Substitutions in a nanobody against a rhodanese domain-containing protein

The target was a rhodanese domain-containing protein from a Hyphomicrobiaceae bacterium, possibly a single domain of it: MSTTAQIPDRVHPQEAHKLMQDAGLVLIDIRTEGEWMRSGIAEGAITLTAAGPEFVEHVLELLGNDKTKPFALICASGNRSAHVQRFMQAHGFTQAVNVVEGMTGGFGAGPGWILRGLPTVPYHHRRTG

The starting binder was a nanobody (VHH): QVQLQESGGGLEQAGDSLRLSCAASGLTDDVLESGWFRQAPGKEREFVAYIEVDGGFPYYTNSVKGRFTISRDNAKNTVYLQMNSLKPEDTAVYYCARHVLVVVGGRISLENYWGQGTQVTVSS

The two are predicted to dock like this:
């Protein structure tokens, strides 16, 4: 069996964490820098705000120019990442996955990455100097 | 002592517009999301709209899309719901809510604060 078996279209935070550990799932936190600074980010996540005309190209670069590589999107509550997931799928990223509940949960979204006790790290503002 | 105060409710005719406001006081922690919910007589409270504070994508329940707009004025610590093309089905008590990240003694918690509600009545 291939070790690259298809992953679900949507996953809970615990499932995303396990897939990162066991299968090297790329996790992209699409929130803003302010959100990262306030809550921290999931340990091992890549920060890339879903904004601006080059977002799709930046995701492609993160995936080694391979649109078939699975990756997961996480935001605050799962809503933004669901919309971005559909947008990425329309651009040929057929293995884009939404992390439901997001980092912090929200109105009607479950507890999220943080209240589920999954590992986080602080975010520090990146400087190019 | 977080307090959320809704205002702007009232009696309207179908097709009219109404703007709700929700001012917050005593809120010094990080607001993550602001939202509106409503509860019609004999029904459970239902989601209407929410907006994230930073870079927020607004989200609406299907029955209000294209008619309602959520917005915020951070300088006034106020969230608005512009309700256009009102229908009798929009009759409800409208509650504002804030989803907040609170840090106490190095521990992070996530809290929801609610207003007391404002009545919107739409007659046909």
């Amino acid at each position: 069996m291939s070790t690259t078996a298809q992953i679900p279209d949507r996953v809970h935070p615990q499932e995303a964490h396990k897939l990162m550990q066991d299968a090297g799932l790329v996790l992209i936190d699409i929130r803003t820098e302010g959100e990262w600074m306030r809550s921290g980010i999931a340990e091992g996540a890549i920060t890339l705000t879903a904004a601006g005309p080059e977002f799709v190209e930046h995701v492609l670069e993160l995936l080694g120019n391979d649109k078939t590589k699975p990756f997961a999107l996480i935001c605050a509550s799962g809503n933004r990442s669901a919309h971005v997931q559909r947008f990425m799928q329309a651009h040929g990223f057929t293995q884009a996955v939404n992390v439901v509940e997001g980092m912090t949960g929200g109105f009607g979204a479950g507890p999220g990455w943080i209240l589920r006790g999954l590992p986080t790290v602080p975010y520090h503002h990146r400087r190019t100097g | 002592q977080v307090q959320l105060q809704e205002s702007g409710g009232g009696l309207e005719q179908a097709g009219d517009s109404l703007r709700l406001s929700c001012a917050a006081s005593g809120l010094t922690d990080d607001v993550l999301e602001s939202g509106w919910f409503r509860q019609a007589p004999g029904k459970e409270r239902e989601f209407v709209a929410y907006i994230e504070v930073d870079g927020g994508f607004p989200y609406y329940t299907n029955s209000v899309k294209g008619r309602f707009t959520i917005s915020r004025d951070n300088a006034k610590n106020t969230v608005y719901l512009q309700m256009n093309s009102l229908k009798p089905e929009d009759t409800a008590v409208y509650y504002c809510a804030r989803h907040v990240l609170v840090v106490v003694g190095g521990r992070i918690s996530l809290e929801n604060y609610w207003g007391q509600g404002t009545q919107v009545t739409v007659s046909s």

The site comprised target residues G34, E35, R38, S39, N79, R80, H83, I114 and L115 in helices, and T32, A76, S77 and T104 to F107 in loops. Numbering runs sequentially along each chain and follows no antibody scheme. All structures and binding changes described here were computed, and none was observed experimentally.

Each mutant was made from, and compared with, the best design up to that point, called the baseline. The first baseline was the starting nanobody, which could not be placed reliably on the target.

1. L32V+R98I was predicted to diminish binding. It shortened a hydrophobic side chain in CDR1 and removed a positive charge from CDR3. Neither mutant nor baseline had a dependable pose, so contacts could not explain the decline. The pair was dropped.

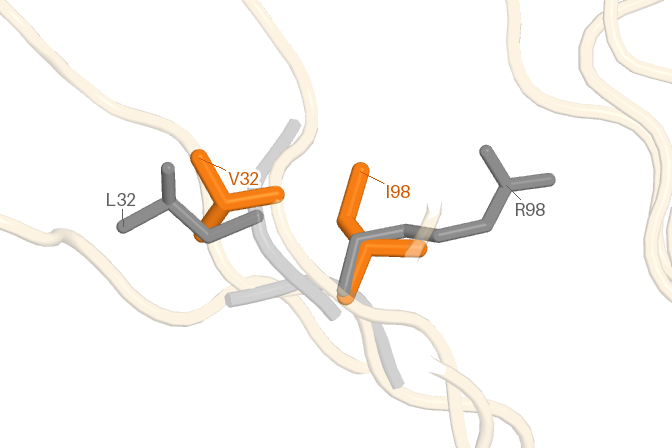
L32V+R98I, with the old binder laid onto the new pose and no target residue near enough to draw; close-ups show old side chains in gray, new ones in orange and target residues in blue. Dashes in these pictures mark polar contacts in a single prediction; the text goes by what most predictions agree on, which may be fewer bonds.

2. S34L+L110A left computed binding about the same. It added hydrophobic bulk in CDR1 and removed some from CDR3, but the nanobody's placement remained uncertain. The starting sequence stayed as the baseline.

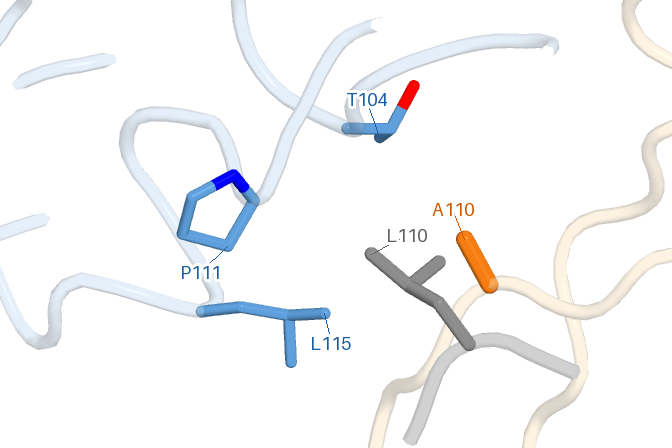
L110A with target residues T104, P111 and L115.

3. With F57M+L101F, predicted affinity decreased. CDR2 lost an aromatic ring and CDR3 gained one. There was still no trustworthy pose from which to read a cause, and neither substitution was kept.

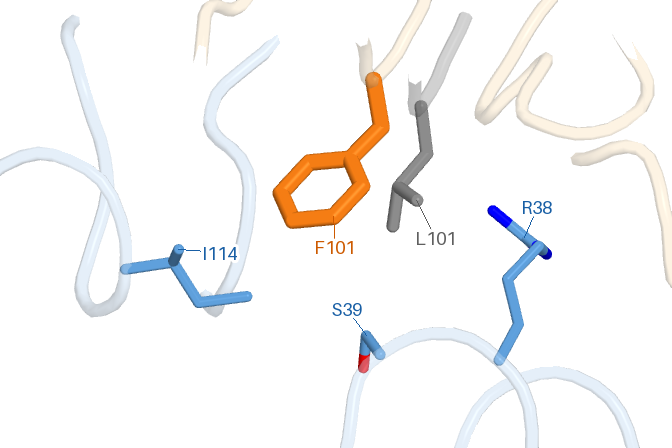
L101F with target residues R38, S39 and I114.

4. E33M+G55P was predicted to boost binding. A defined pose emerged, with M33 in CDR1 lying against the target's F107 and P55 in CDR2 against its T32 and R80. Methionine plausibly suited an aromatic neighbor better than charged glutamate had, and proline may have stiffened the loop. This mutant alone could not divide the credit. Both substitutions entered the baseline.

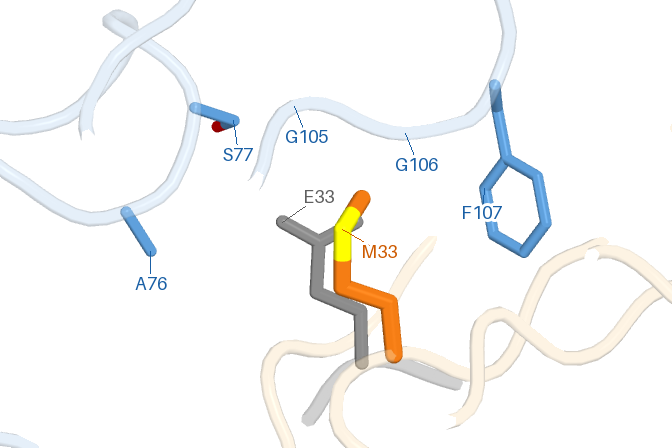
E33M with target residues A76, S77, G105, G106 and F107.

5. Computed binding went up with P58T+L110T. Position 58 in CDR2 made no lasting target contact before or after. In CDR3, L110 had rested on the target's T104, I114 and L115, whereas the smaller threonine reached only T104. Elsewhere, the binder's L101 gained packing on target R38 while its D54 lost it, and its E52 no longer sat close to the like-charged target E35. A small repositioning may have helped, though the cause was unclear. Both substitutions were carried forward.

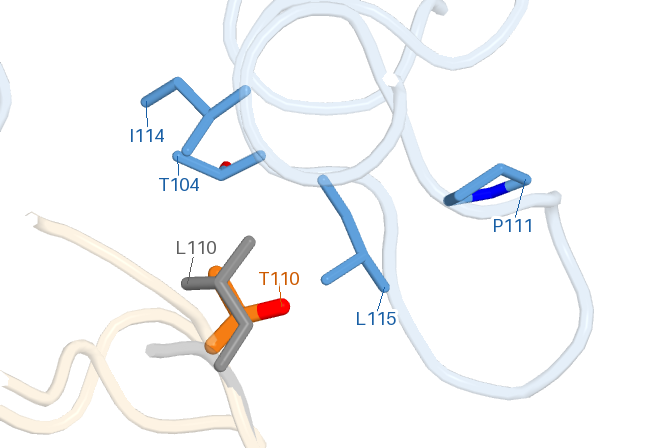
L110T with target residues T104, P111, I114 and L115.

6. E111K came out ahead in the prediction. Neither side chain at this CDR3 position touched the target consistently. The binder's F57 gained packing on target N79, but its E52 also returned to the vicinity of target E35, normally an unfavorable pairing. The charge reversal may have acted indirectly, through loop shape or longer-range electrostatics. K111 joined the baseline.

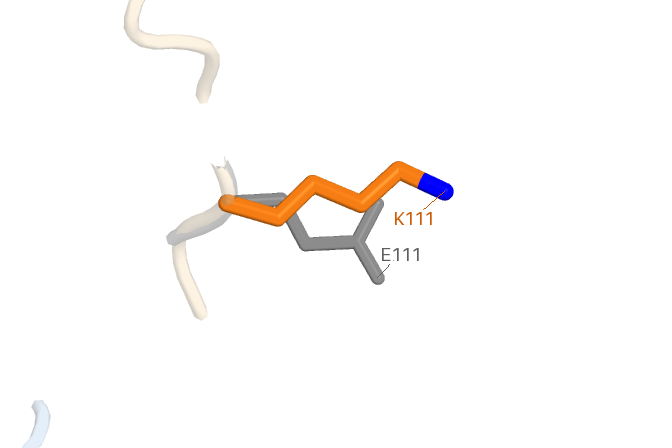
E111K, with no target residue near enough to draw.

7. I108F was predicted to be harmful. The CDR3 isoleucine had packed against the target's I114, a good match of aliphatic side chains. The larger phenylalanine lay against target R38 and S39 instead, and trading a hydrophobic partner for more polar ones probably accounted for the loss. I108 was retained.

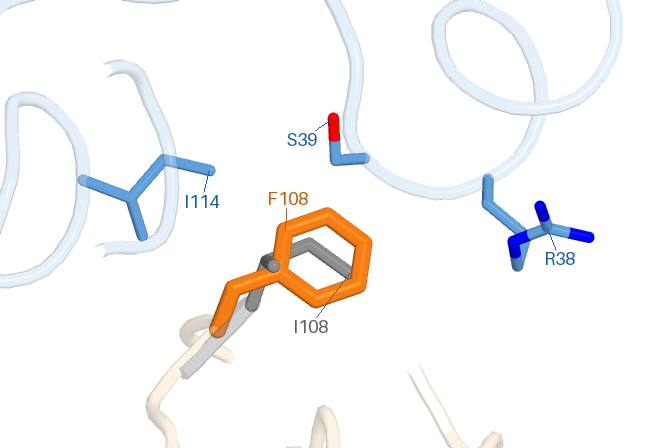
I108F with target residues R38, S39 and I114.

8. Predicted affinity decreased sharply with M33E, which restored the original CDR1 residue. Glutamate still lay against the target's F107 and even formed a hydrogen bond to its backbone, but the binder's F57 lost its hold on target N79 and H83. The new bond probably could not repay the cost of stripping water from a charge beside an aromatic ring. This reversion showed that M33 mattered in its own right, and methionine stayed.

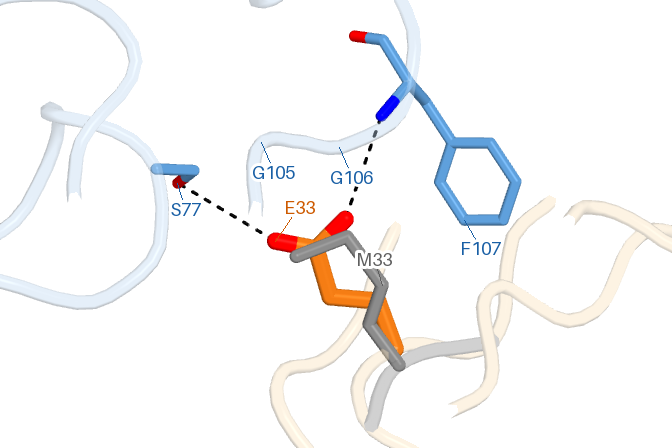
M33E with target residues S77, G105, G106 and F107.

9. Y50W fell behind in the prediction. The CDR2 tyrosine had packed on the target's F107 while hydrogen bonding to its S77 and N79. Tryptophan kept the packing but lost the hydrogen bonds, and the binder's F57 again slipped off target N79 and H83. A new contact between binder N112 and target F107 did not compensate. Tyrosine's combination of ring and hydroxyl appeared to fit better, and it remained.

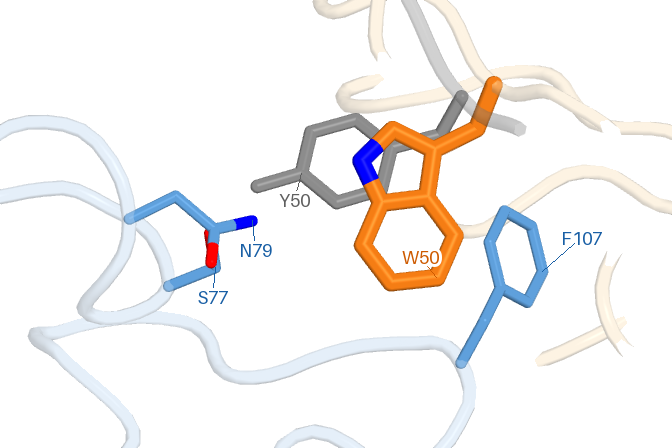
Y50W with target residues S77, N79 and F107.

10. V104S+S109T, both in CDR3, was predicted to be harmless but no improvement. Binder position 104 had no persistent contact either way. S109 had only grazed the target's I114 and L115, while threonine, with its extra methyl group, packed on L115. The binder's I108 and N112 also picked up target S39 and F107, respectively. These additions brought no clear predicted gain, so the baseline stood.

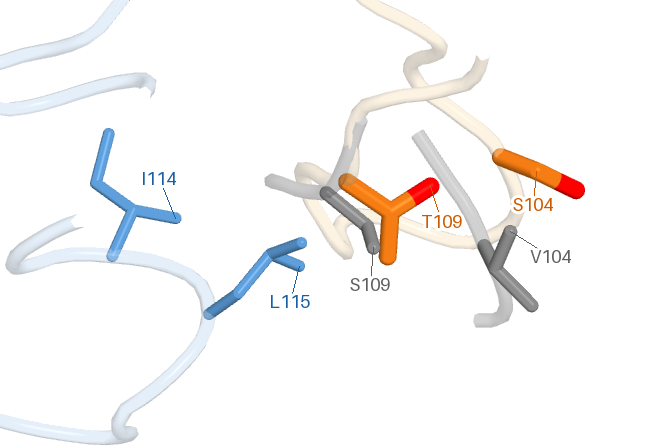
V104S+S109T with target residues I114 and L115.

11. Computed binding went down steeply with F57V+T110D. In the baseline, F57 in CDR2 had spread across the target's N79, R80 and H83, and T110 in CDR3 had touched its T104. The mutant could no longer be placed reliably. Valine may have been too small to cover that helical surface, or aspartate unwelcome near the target's hydrophobic I114 and L115. The two effects could not be separated, and the pair was discarded.

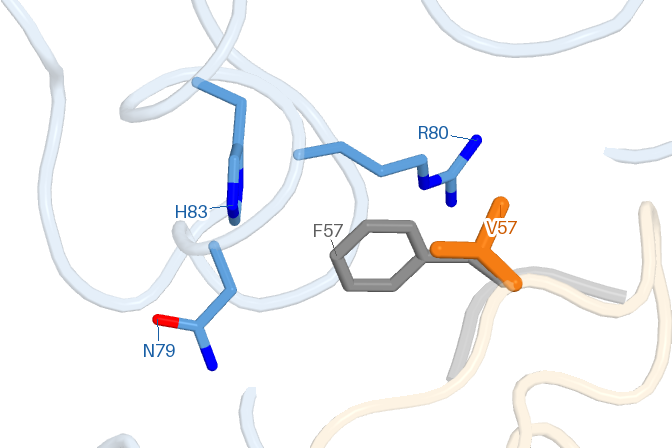
F57V with target residues N79, R80 and H83, the mutant laid onto the earlier design's pose.

12. D54F+L101I was predicted to diminish binding greatly. D54 in CDR2 had made a hydrogen bond to the target's T32 and a salt bridge to its R38, despite lying near the like-charged E35. Phenylalanine kept only packing on E35. In CDR3, L101 had covered target R38 and S39, but isoleucine reached just S39. The binder's D30, P55 and F57 also lost packing, on target R38, R80 and N79 respectively. Loss of the polar anchor was a likely cause, although L101I may have contributed. Neither was kept.

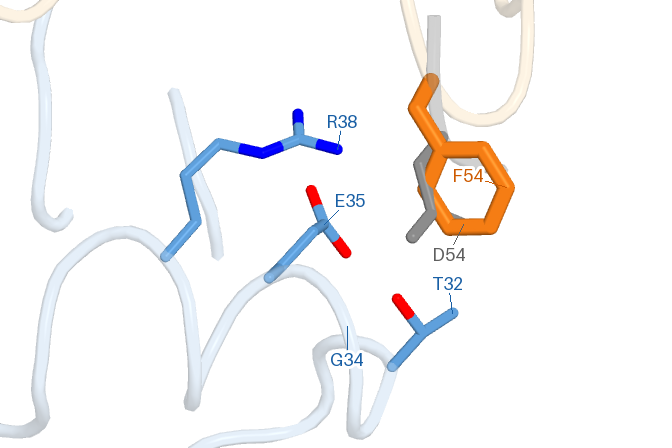
D54F with target residues T32, G34, E35 and R38.

13. D30L+Y50H came out far behind in the prediction. Position 30 in CDR1 packed on the target's R38 either way, but leucine offered no complementary charge. H50 kept the contact with target F107 and the hydrogen bond to N79, while the bond to S77 passed to the binder's E52. Binder M33 and N112 gained some packing, yet F57 came away from target N79 and H83, as it had with Y50W. That resemblance suggested that Y50 helped position CDR2, without clearing D30L of blame. The baseline was unchanged.

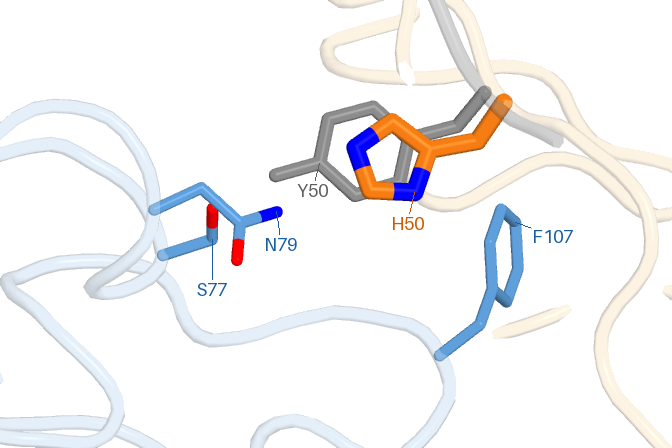
Y50H with target residues S77, N79 and F107.

14. With S34T+T110V, predicted affinity hardly moved. Position 34 in CDR1 only brushed the target's F107 in either form. V110 in CDR3 kept the contact with target T104 and added L115, and the binder's I108 reached target S39. Position 110 seemed to accept a small branched side chain with or without a hydroxyl. The pair was not adopted.

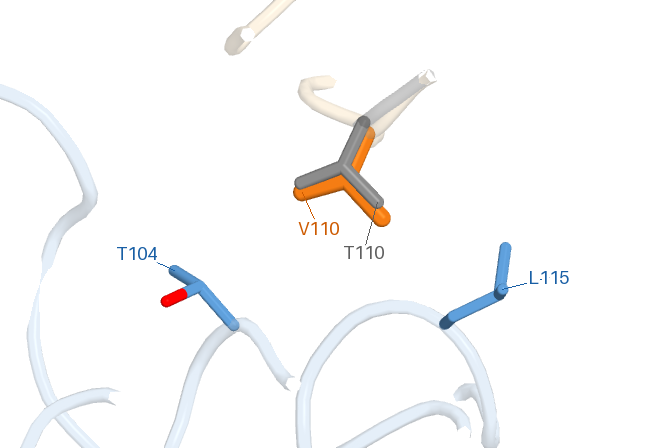
T110V with target residues T104 and L115.

15. S34M+V103T was predicted to be helpful. Like the serine before it, M34 in CDR1 made only marginal contact with the target's F107, and position 103 in CDR3 had no stable target contact as valine or threonine. Their contacts therefore did not explain the gain, and neither could be credited alone. Both were kept.

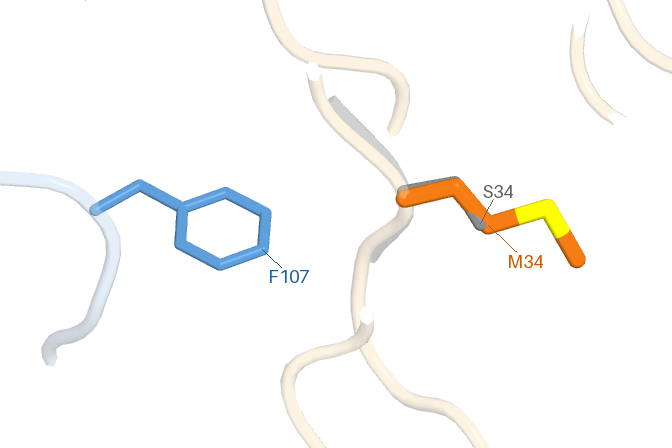
S34M with target residue F107.

This last mutant was the best overall, with a confidently modelled interface and predicted binding far above that of the start. It carried E33M+S34M+G55P+P58T+V103T+L110T+E111K: QVQLQESGGGLEQAGDSLRLSCAASGLTDDVLMMGWFRQAPGKEREFVAYIEVDPGFTYYTNSVKGRFTISRDNAKNTVYLQMNSLKPEDTAVYYCARHVLVTVGGRISTKNYWGQGTQVTVSS

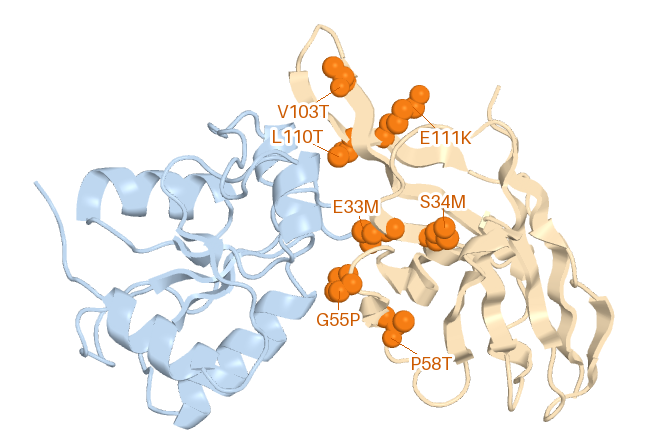
The whole final complex, with the target in pale blue, the binder in pale orange and side chains that differ from the start as orange spheres.

The predictions favored a binder that enclosed the target's F107 in largely nonpolar and aromatic side chains. M33, Y50, framework F37 and F47, and CDR3 residues A97, H99 and N112 all packed on it, with H99 also hydrogen bonding to the backbone of target T104 and G105. Of these, only positions 33 and 50 were varied, and methionine and tyrosine were preferred.

Around that center, the favored design placed an aromatic F57 across target N79, R80 and H83, an acidic D54 at target T32 and R38, and L101 over target R38 and S39, though these three were tested only in paired substitutions. Binder E52 formed a salt bridge with target R80, an aliphatic I108 met target I114, and a small threonine or valine at binder position 110 sufficed against target T104.

The predictions argued against glutamate at binder position 33, a bulky ring at 108, and replacements for Y50 that gave up its hydrogen bonds to target S77 and N79. They also disfavored the pairs that removed F57 or D54. Acidic binder residues near target E35 were tolerated where they also had an arginine to pair with.